Q: The target is an ISLre2 family transposase from Aerococcaceae, possibly a single domain of it.

Target sequence: MNIVTQVMQEISKMMTDLYHQAIQGEVDFSTCIKTIRDTMRQLSVDLGEDLCATIEESLFKSPGRKARYRVHRSHDEKTVSTLIGDIKLSRRYYKDKQTGEFCYLLDDYLSLTPHQRVDLDLEAAIYEKASYK

Starting minibinder: NDDDEWQKILLMILAALELAMSFFERLFKDFKRRARRRSNGDGDDSEKKEKKAMEMMAIFFFFFFLFFDNALEELERRWRREQRERRRRRDD

A model of the two together, with the target as the first chain:
Amino acid sequence: MNIVTQVMQEISKMMTDLYHQAIQGEVDFSTCIKTIRDTMRQLSVDLGEDLCATIEESLFKSPGRKARYRVHRSHDEKTVSTLIGDIKLSRRYYKDKQTGEFCYLLDDYLSLTPHQRVDLDLEAAIYEKASYK
Amino acid sequence: NDDDEWQKILLMILAALELAMSFFERLFKDFKRRARRRSNGDGDDSEKKEKKAMEMMAIFFFFFFLFFDNALEELERRWRREQRERRRRRDD
């Protein structure tokens, strides 16, 4: 089962549980709203982290990366503050075999994504705001 | 009483979430179905198309969650203000 389906199932379970608690008088309005907000924010963060991990693995496995870059360091963690919460990235640090320069290919990919995708791409918006802090 | 009113509002919130989730599920299944039909014969085509569908769904989830979180915060603020006003009227 993929992460998108798991998130949808968790939302459905939360909705069902809250509804039953509400009609039985076991929860008040503010607690229901807080529960929904906290759950949705955490699921969004989990999904974002899984998406970034998937993109990093795709870049790592690509023939273009293998031909040009070698891995210098793995599991380089970075926390990016976003509008929905803090997202933890686990990135590889690469060395360009031709130039000797170091880079994070994930950061470069996300920087190019806004110009190739719809402006409402949340992934690109996250990195644009984090890049200048 | 106040409990009955907010229970109806909560039902509307849950119905909206259910509708959005049902739409999201349908969209995801449609993307997967279209990806299978348009395969170009690459050995990993199924995995690549699932990753693209997952990326699009994740992007949609982020914007939906952000929008909905803002709406819920505003709804809670309005509810708390209304409850303070009702208590004040009863205390006079």
């Amino acid at each position: 089962m993929n992460i998108v389906t798991q998130v949808m199932q968790e939302i459905s379970k939360m909705m069902t549980d809250l509804y039953h608690q509400a009609i039985q008088g076991e929860v008040d309005f503010s607690t229901c709203i807080k529960t929904i907000r906290d759950t949705m924010r955490q699921l969004s963060v989990d999904l974002g982290e899984d998406l970034c991990a998937t993109i990093e693995e795709s870049l790592f496995k690509s023939p273009g990366r293998k031909a040009r870059y070698r891995v210098h360091r793995s599991h380089d963690e970075k926390t990016v503050s976003t509008l929905i919460g803090d997202i933890k990235l686990s990135r590889r640090y690469y060395k360009d075999k031709q130039t000797g320069e170091f880079c994070y290919l994930l950061d470069d990919y996300l920087s190019l994504t806004p110009h190739q995708r719809v402006d409402l791409d949340l992934e690109a918006a996250i990195y644009e705001k984090a890049s200048y802090k | 009483n106040d409990d009955d009113e907010w229970q109806k509002i909560l039902l509307m919130i849950l119905a909206a979430l259910e509708l959005a989730m049902s739409f999201f599920e349908r969209l995801f299944k449609d993307f997967k179905r279209r990806a299978r039909r348009r395969s170009n014969g690459d050995g990993d085509d199924s995995e690549k198309k699932e990753k693209k569908a997952m990326e699009m769904m994740a992007i949609f989830f982020f914007f939906f969650f952000l929008f909905f979180d803002n709406a819920l915060e505003e709804l809670e603020r309005r509810w708390r203000r209304e409850q303070r006003e009702r208590r004040r009227r009863r205390d006079d």

A: All structures and binding effects discussed here come from computation rather than from experiments.

Q: What happens when the binder's Glu76, in its second helix, changes to Val?

A: The edit is expected to hurt badly. Glu76 only grazes the target's Phe29, Ser30, Ile33 and Arg37, yet with Val no reliable complex is predicted. Losing a negative charge near Arg37 may matter, as may Val's poor fit to helices.

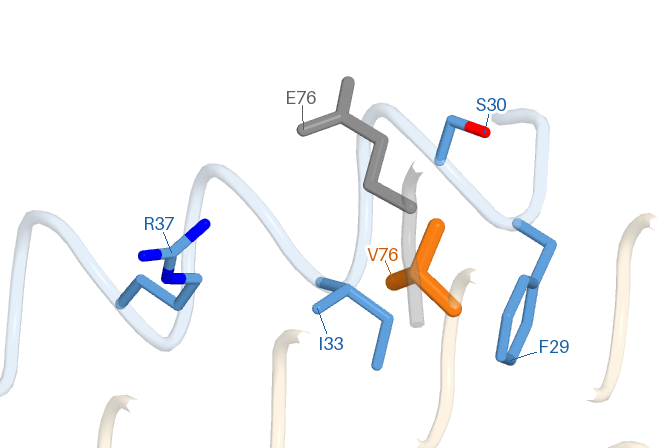
Glu76 to Val near Phe29, Ser30, Ile33 and Arg37, with the old side chain gray, the new one orange and target residues blue. Only one of the repeated predictions is pictured each time, with dashes for its possible hydrogen bonds; the discussion ignores those that don't recur across predictions.

Q: What about Glu50 to Lys, in the same helix?

A: This mutant underperforms the starting design in silico. Its placement on the target is uncertain, and since Glu50 has no stable contact there, the contacts don't explain the loss.

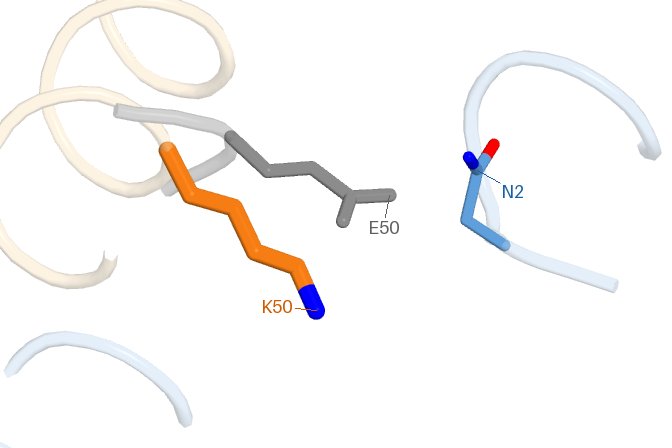
Glu50 to Lys, with the target's Asn2.

Q: And Trp79 to Met, farther along?

A: Binding is predicted to weaken sharply. Trp79 lies against the target's Phe29, while the mutant has no dependable binding position. A flexible Met may be a poor substitute for a flat ring against that aromatic neighbour.

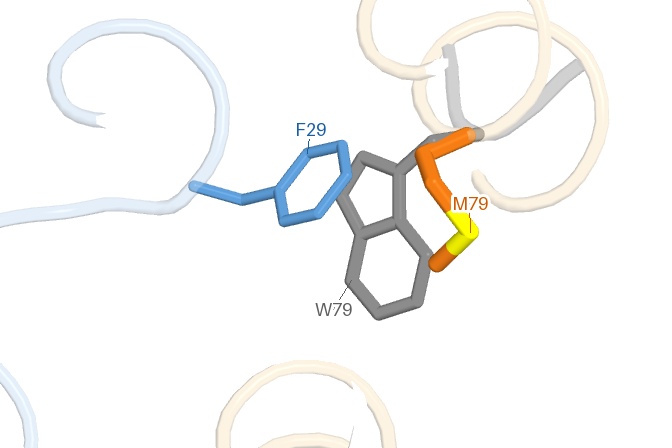
Trp79 to Met beside the target's Phe29, overlaid on the earlier pose.

Q: Suppose Met21 to Gln, Met57 to Phe and Trp79 to Ile come together?

A: They underperform by a wide margin in silico. Met21, in the first helix, rests on the target's Met8 and Ile11, Met57 on Val4, and Trp79 on Phe29. The mutant cannot be placed reliably. Added polarity, added bulk or the missing ring could each be responsible.

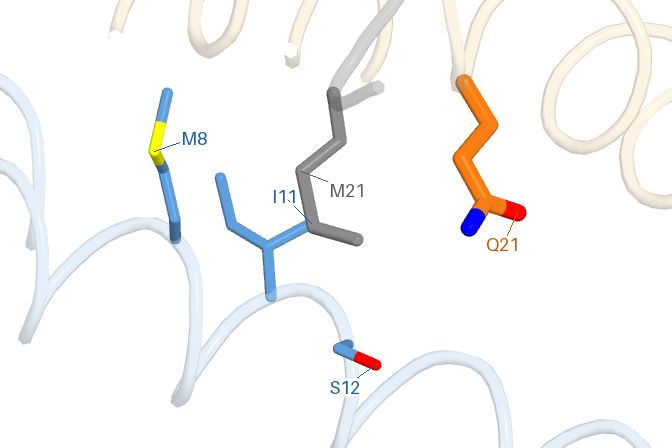
Met21 to Gln near the target's Met8, Ile11 and Ser12, overlaid on the earlier pose.

Q: How do Met54 to Pro, Phe62 to Leu and Leu72 to Lys fare?

A: The combination is expected to hurt greatly. Met54 meets the target's Val4, Phe62 covers Ser44, Gly48 and Ile84, and Leu72 sits against Ile33, Ile36 and Arg37. No trustworthy arrangement replaces these contacts. Pro disrupts helices, Leu fills less space than Phe, and Lys brings positive charge toward Arg37, but their effects can't be separated.

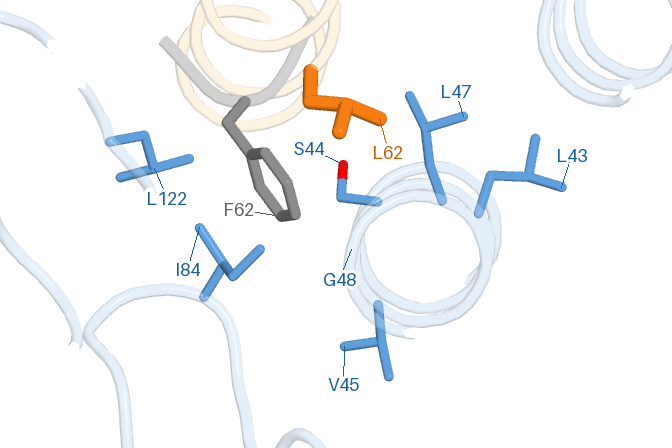
Phe62 to Leu near the target's Ser44, Gly48 and Ile84, overlaid on the earlier pose.

Q: What does Asp69 to Glu do?

A: It is predicted to weaken binding severely. Asp69 forms salt bridges with the target's Arg37 and Arg41, whereas the Glu mutant has no convincing fit. The charge is unchanged, which suggests that the shorter reach of Asp matters.

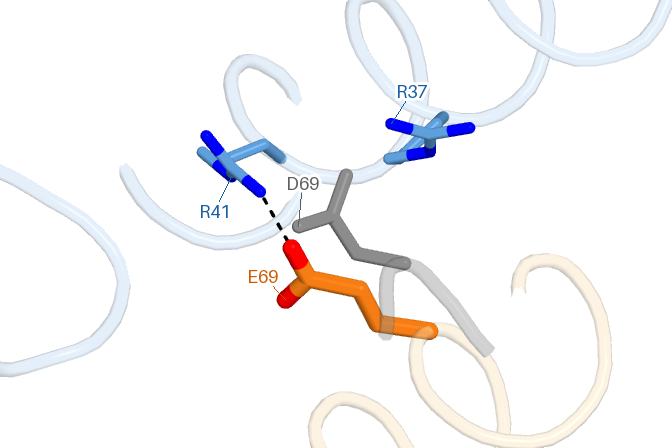
Asp69 to Glu, with the target's Arg37 and Arg41.

Q: And Phe65 to Asn?

A: In silico, it heavily underperforms the starting design. Phe65 nestles among the target's Ile11, Met40, Leu43 and Ser44, and with Asn the binder's position becomes unclear. A small polar amide probably cannot fill this largely hydrophobic site.

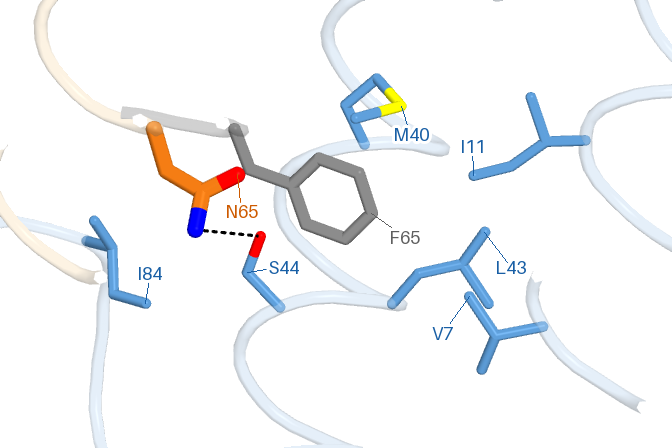
Phe65 to Asn among the target's Ile11, Met40, Leu43 and Ser44.

Q: What about Trp79 to Tyr?

A: This is expected to help, and the mutant becomes the current lead. Tyr keeps the contact with the target's Phe29, consistent with a ring suiting this spot. The binder also shifts: its Ile13 gains the target's Met15 and Ile36, and its Leu17 gains Ile11, while its Trp6, Glu18 and Phe28 lose Val27, Met15 and Asn2, respectively. The benefit may come from this repacking.

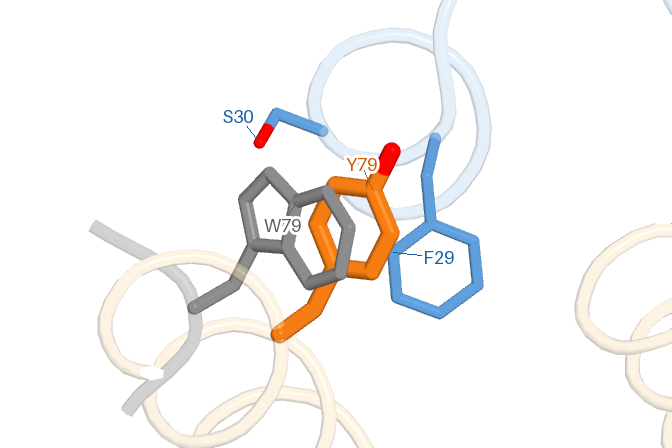
Trp79 to Tyr, with the target's Phe29 and Ser30.

Q: With Tyr79 carried forward, what does Phe61 to Asn do?

A: A large weakening of binding is predicted. In the current lead, Phe61 leans on the target's Ser44, Leu47 and Ile84. The Asn mutant has no reliable placement, plausibly because it gives up a broad nonpolar surface.

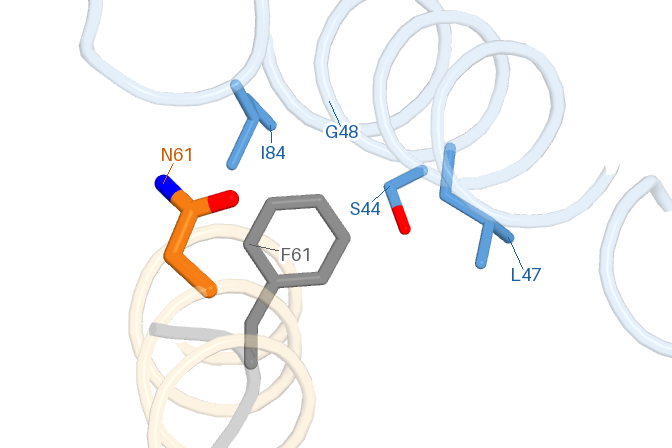
Phe61 to Asn near the target's Ser44, Leu47 and Ile84, overlaid on the earlier pose.

Q: How about Leu14 to Met, Ser39 to Ala and Met54 to Glu?

A: Together they are expected to hurt considerably. In the current lead, these binder positions touch the target's Met15, Lys61 and Tyr109, respectively. The mutant's arrangement is too uncertain to show which edit does the damage.

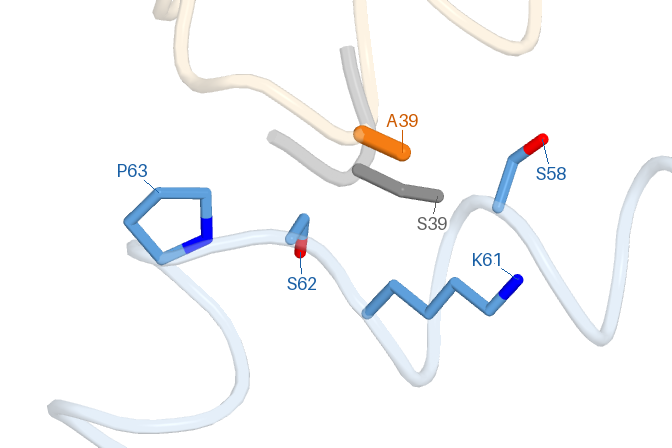
Ser39 to Ala near the target's Ser58, Lys61, Ser62 and Pro63.

Q: And Ala35 to Phe, Leu72 to Ser and Tyr79 to Phe?

A: This mutant greatly underperforms the current lead in silico. Ala35 makes a backbone hydrogen bond with the target's Ser58, Leu72 lies on Ile33, Ile36 and Arg37, and Tyr79 meets Phe29. No credible complex emerges after the edits. Ser may leave a gap at position 72, but crowding at 35 or the lost hydroxyl at 79 could also contribute.

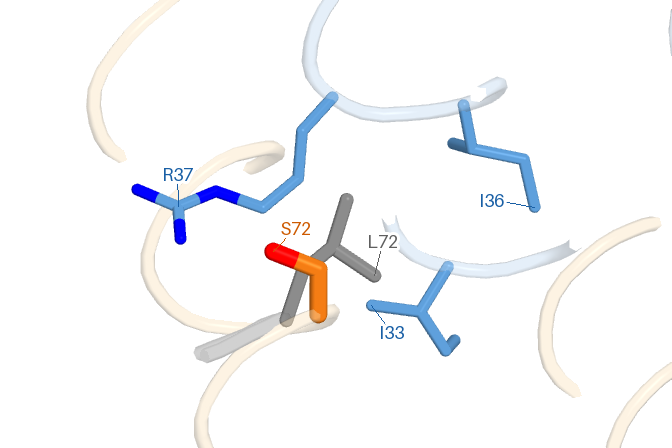
Leu72 to Ser, with the target's Ile33, Ile36 and Arg37.

Q: What comes of Phe61 to Met, Leu66 to Thr and Glu76 to Lys?

A: Predicted binding is much weaker. Phe61 covers the target's Ser44, Leu47 and Ile84, Leu66 touches Leu83, and Glu76 now hydrogen-bonds to Ser30 and rests on Ile33. The mutant's position is unresolved. Reduced hydrophobic packing and a reversed charge are both possible causes.

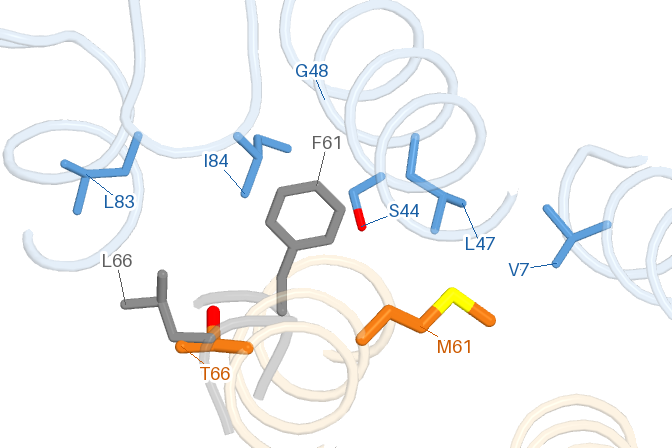
Phe61 to Met and Leu66 to Thr near the target's Ser44, Leu47, Leu83 and Ile84.

Q: What about Leu10 to Met, Glu18 to Arg and Leu72 to Arg?

A: These edits are expected to hurt substantially. Leu10 contacts the target's Cys32, Glu18 just brushes Ser12, and Leu72 occupies the patch at Ile33, Ile36 and Arg37. The mutant has no dependable fit. Its Arg72 might repel the target's Arg37, although that edit isn't isolated.

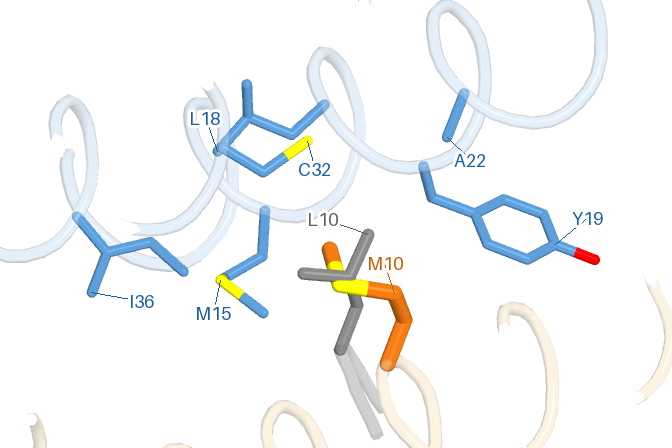
Leu10 to Met near the target's Leu18, Tyr19, Ala22 and Cys32.

Q: And Leu11 to Phe, in the first helix?

A: It outperforms the current lead in silico and takes its place. Both side chains lie against the target's Tyr19, but Phe offers a broader aromatic face, which may suit it better. As the binder shifts, its Leu10 and Ile13 gain the target's Phe29 and its Leu14 gains Tyr19. Its Trp6 leaves Ala22 and Cys32, and its Ile13 leaves Met15.

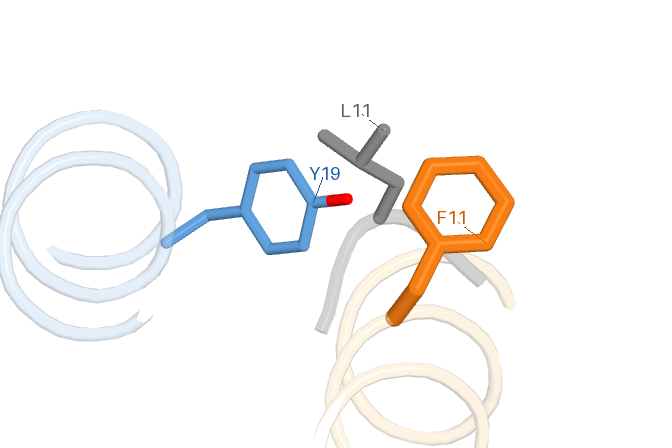
Leu11 to Phe beside the target's Tyr19.

Q: With Phe11 and Tyr79 in place, how does Glu76 to Val fare?

A: Again it is predicted to weaken binding markedly. Glu76 touches the target's Ser30 and Ile33, while Val keeps only Ile33. The binder moves, bringing its Glu55 to the target's Thr54 and its Ala58 and Ile59 to Leu51. Its Phe61 loses Ser44, and its Phe65 loses Arg41 and Ile84. Both Val mutants suggest that position 76 prefers a longer, acidic side chain.

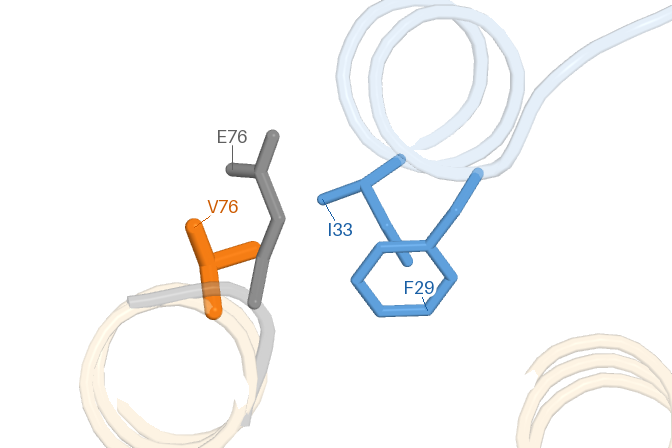
Glu76 to Val near the target's Phe29 and Ile33, with the old binder overlaid on the new pose.

Q: What about Arg36 to Lys, Met54 to Glu and Phe67 to Lys?

A: The set is expected to help, making this mutant the current lead. Met54 merely skims the target's Ile55, Tyr109 and Leu110, whereas Glu54 hydrogen-bonds to Asn2. Binder positions 36 and 67 have no stable target contact before or after, though Lys67 may suit solvent better than Phe. The binder shifts, gaining contacts at the target's Thr54 and Leu51 and losing some at Phe29 and Ser44.

No single edit earns the credit. Glu54 also appears in an earlier losing combination, and the same Thr54 and Leu51 contacts arise with Val76.

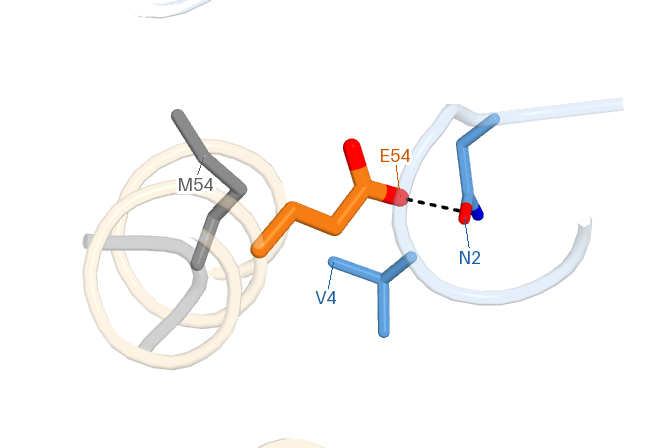
Met54 to Glu near the target's Asn2 and Val4, with the old binder overlaid on the new pose.

Q: From there, what do Met21 to Leu, Glu54 to Thr and Phe65 to Trp do?

A: The mutant underperforms in silico, so the current lead stays. Leu21 keeps the target's Met8 and Ile11 and adds Ser12. Thr54 retains the hydrogen bond to Asn2 and touches Val4. Phe65 sits among Val7, Ile11, Met40, Leu43 and Leu47, but Trp65 keeps only Met40 and turns toward Ile36 and Arg37. Elsewhere, the binder gains contacts at Phe29 and Ile36 but loses some at Met40 and Leu51. Trp may be too large for the pocket, though the other edits could contribute.

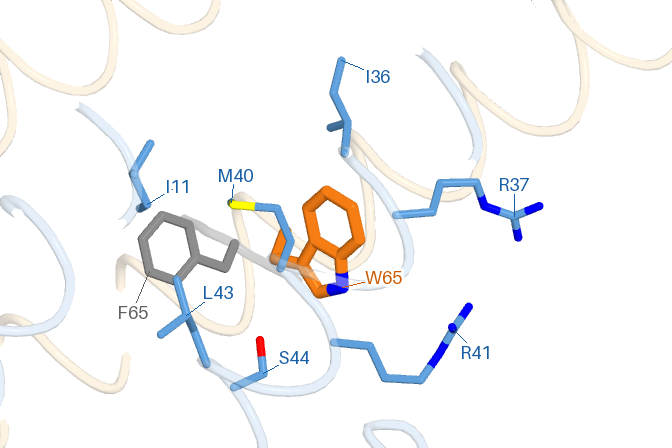
Phe65 to Trp near the target's Ile11, Ile36, Arg37, Met40 and Leu43.

Q: Which design is best overall?

A: The one carrying Leu11 to Phe, Arg36 to Lys, Met54 to Glu, Phe67 to Lys and Trp79 to Tyr. It far outperforms the start in silico, and its interface is predicted with confidence.

Final sequence: NDDDEWQKILFMILAALELAMSFFERLFKDFKRRAKRRSNGDGDDSEKKEKKAEEMMAIFFFFFFLKFDNALEELERRYRREQRERRRRRDD

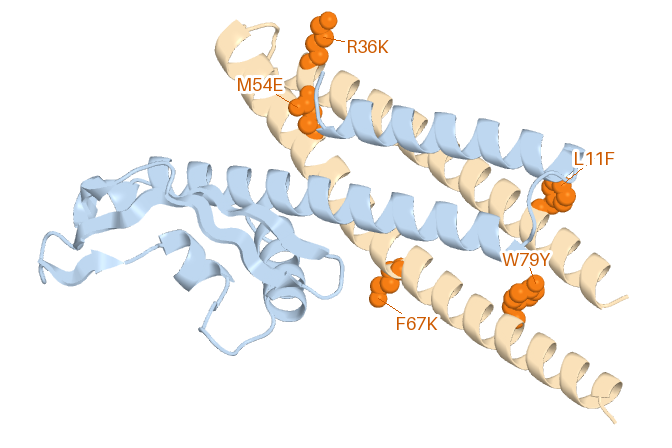
The final complex, with the target pale blue, the binder pale orange and side chains that differ from the start as orange spheres.

Q: What does this target want from a binder?

A: The predictions favor two helices presenting a long hydrophobic face. At its centre, the binder's Phe61 and Phe65 cover the target's Val7 and Leu47 and their neighbours, with Phe62 alongside at Leu51 and Ile126. Binder residues Leu10, Leu14, Leu17, Met21 and Leu72 extend that face, although none is tested alone. Aromatic rings are favored against the target's own rings, with Phe11 at Tyr19 and Tyr79 at Phe29.

The target's Arg37 and Arg41 appear to want acidic partners: the short Asp69 pairs with both, and Glu76 with Arg37. Toward the other end, the binder's Glu54 hydrogen-bonds to the target's Asn2, and its Glu55 pairs with Lys129.

The predictions argue against small polar residues at binder positions 61 and 65, Glu at 69, Val at 76, Met at 79 and, less strongly, Lys at 50. Combined edits also suggest avoiding polar or positive side chains at 72 and extra bulk at 65.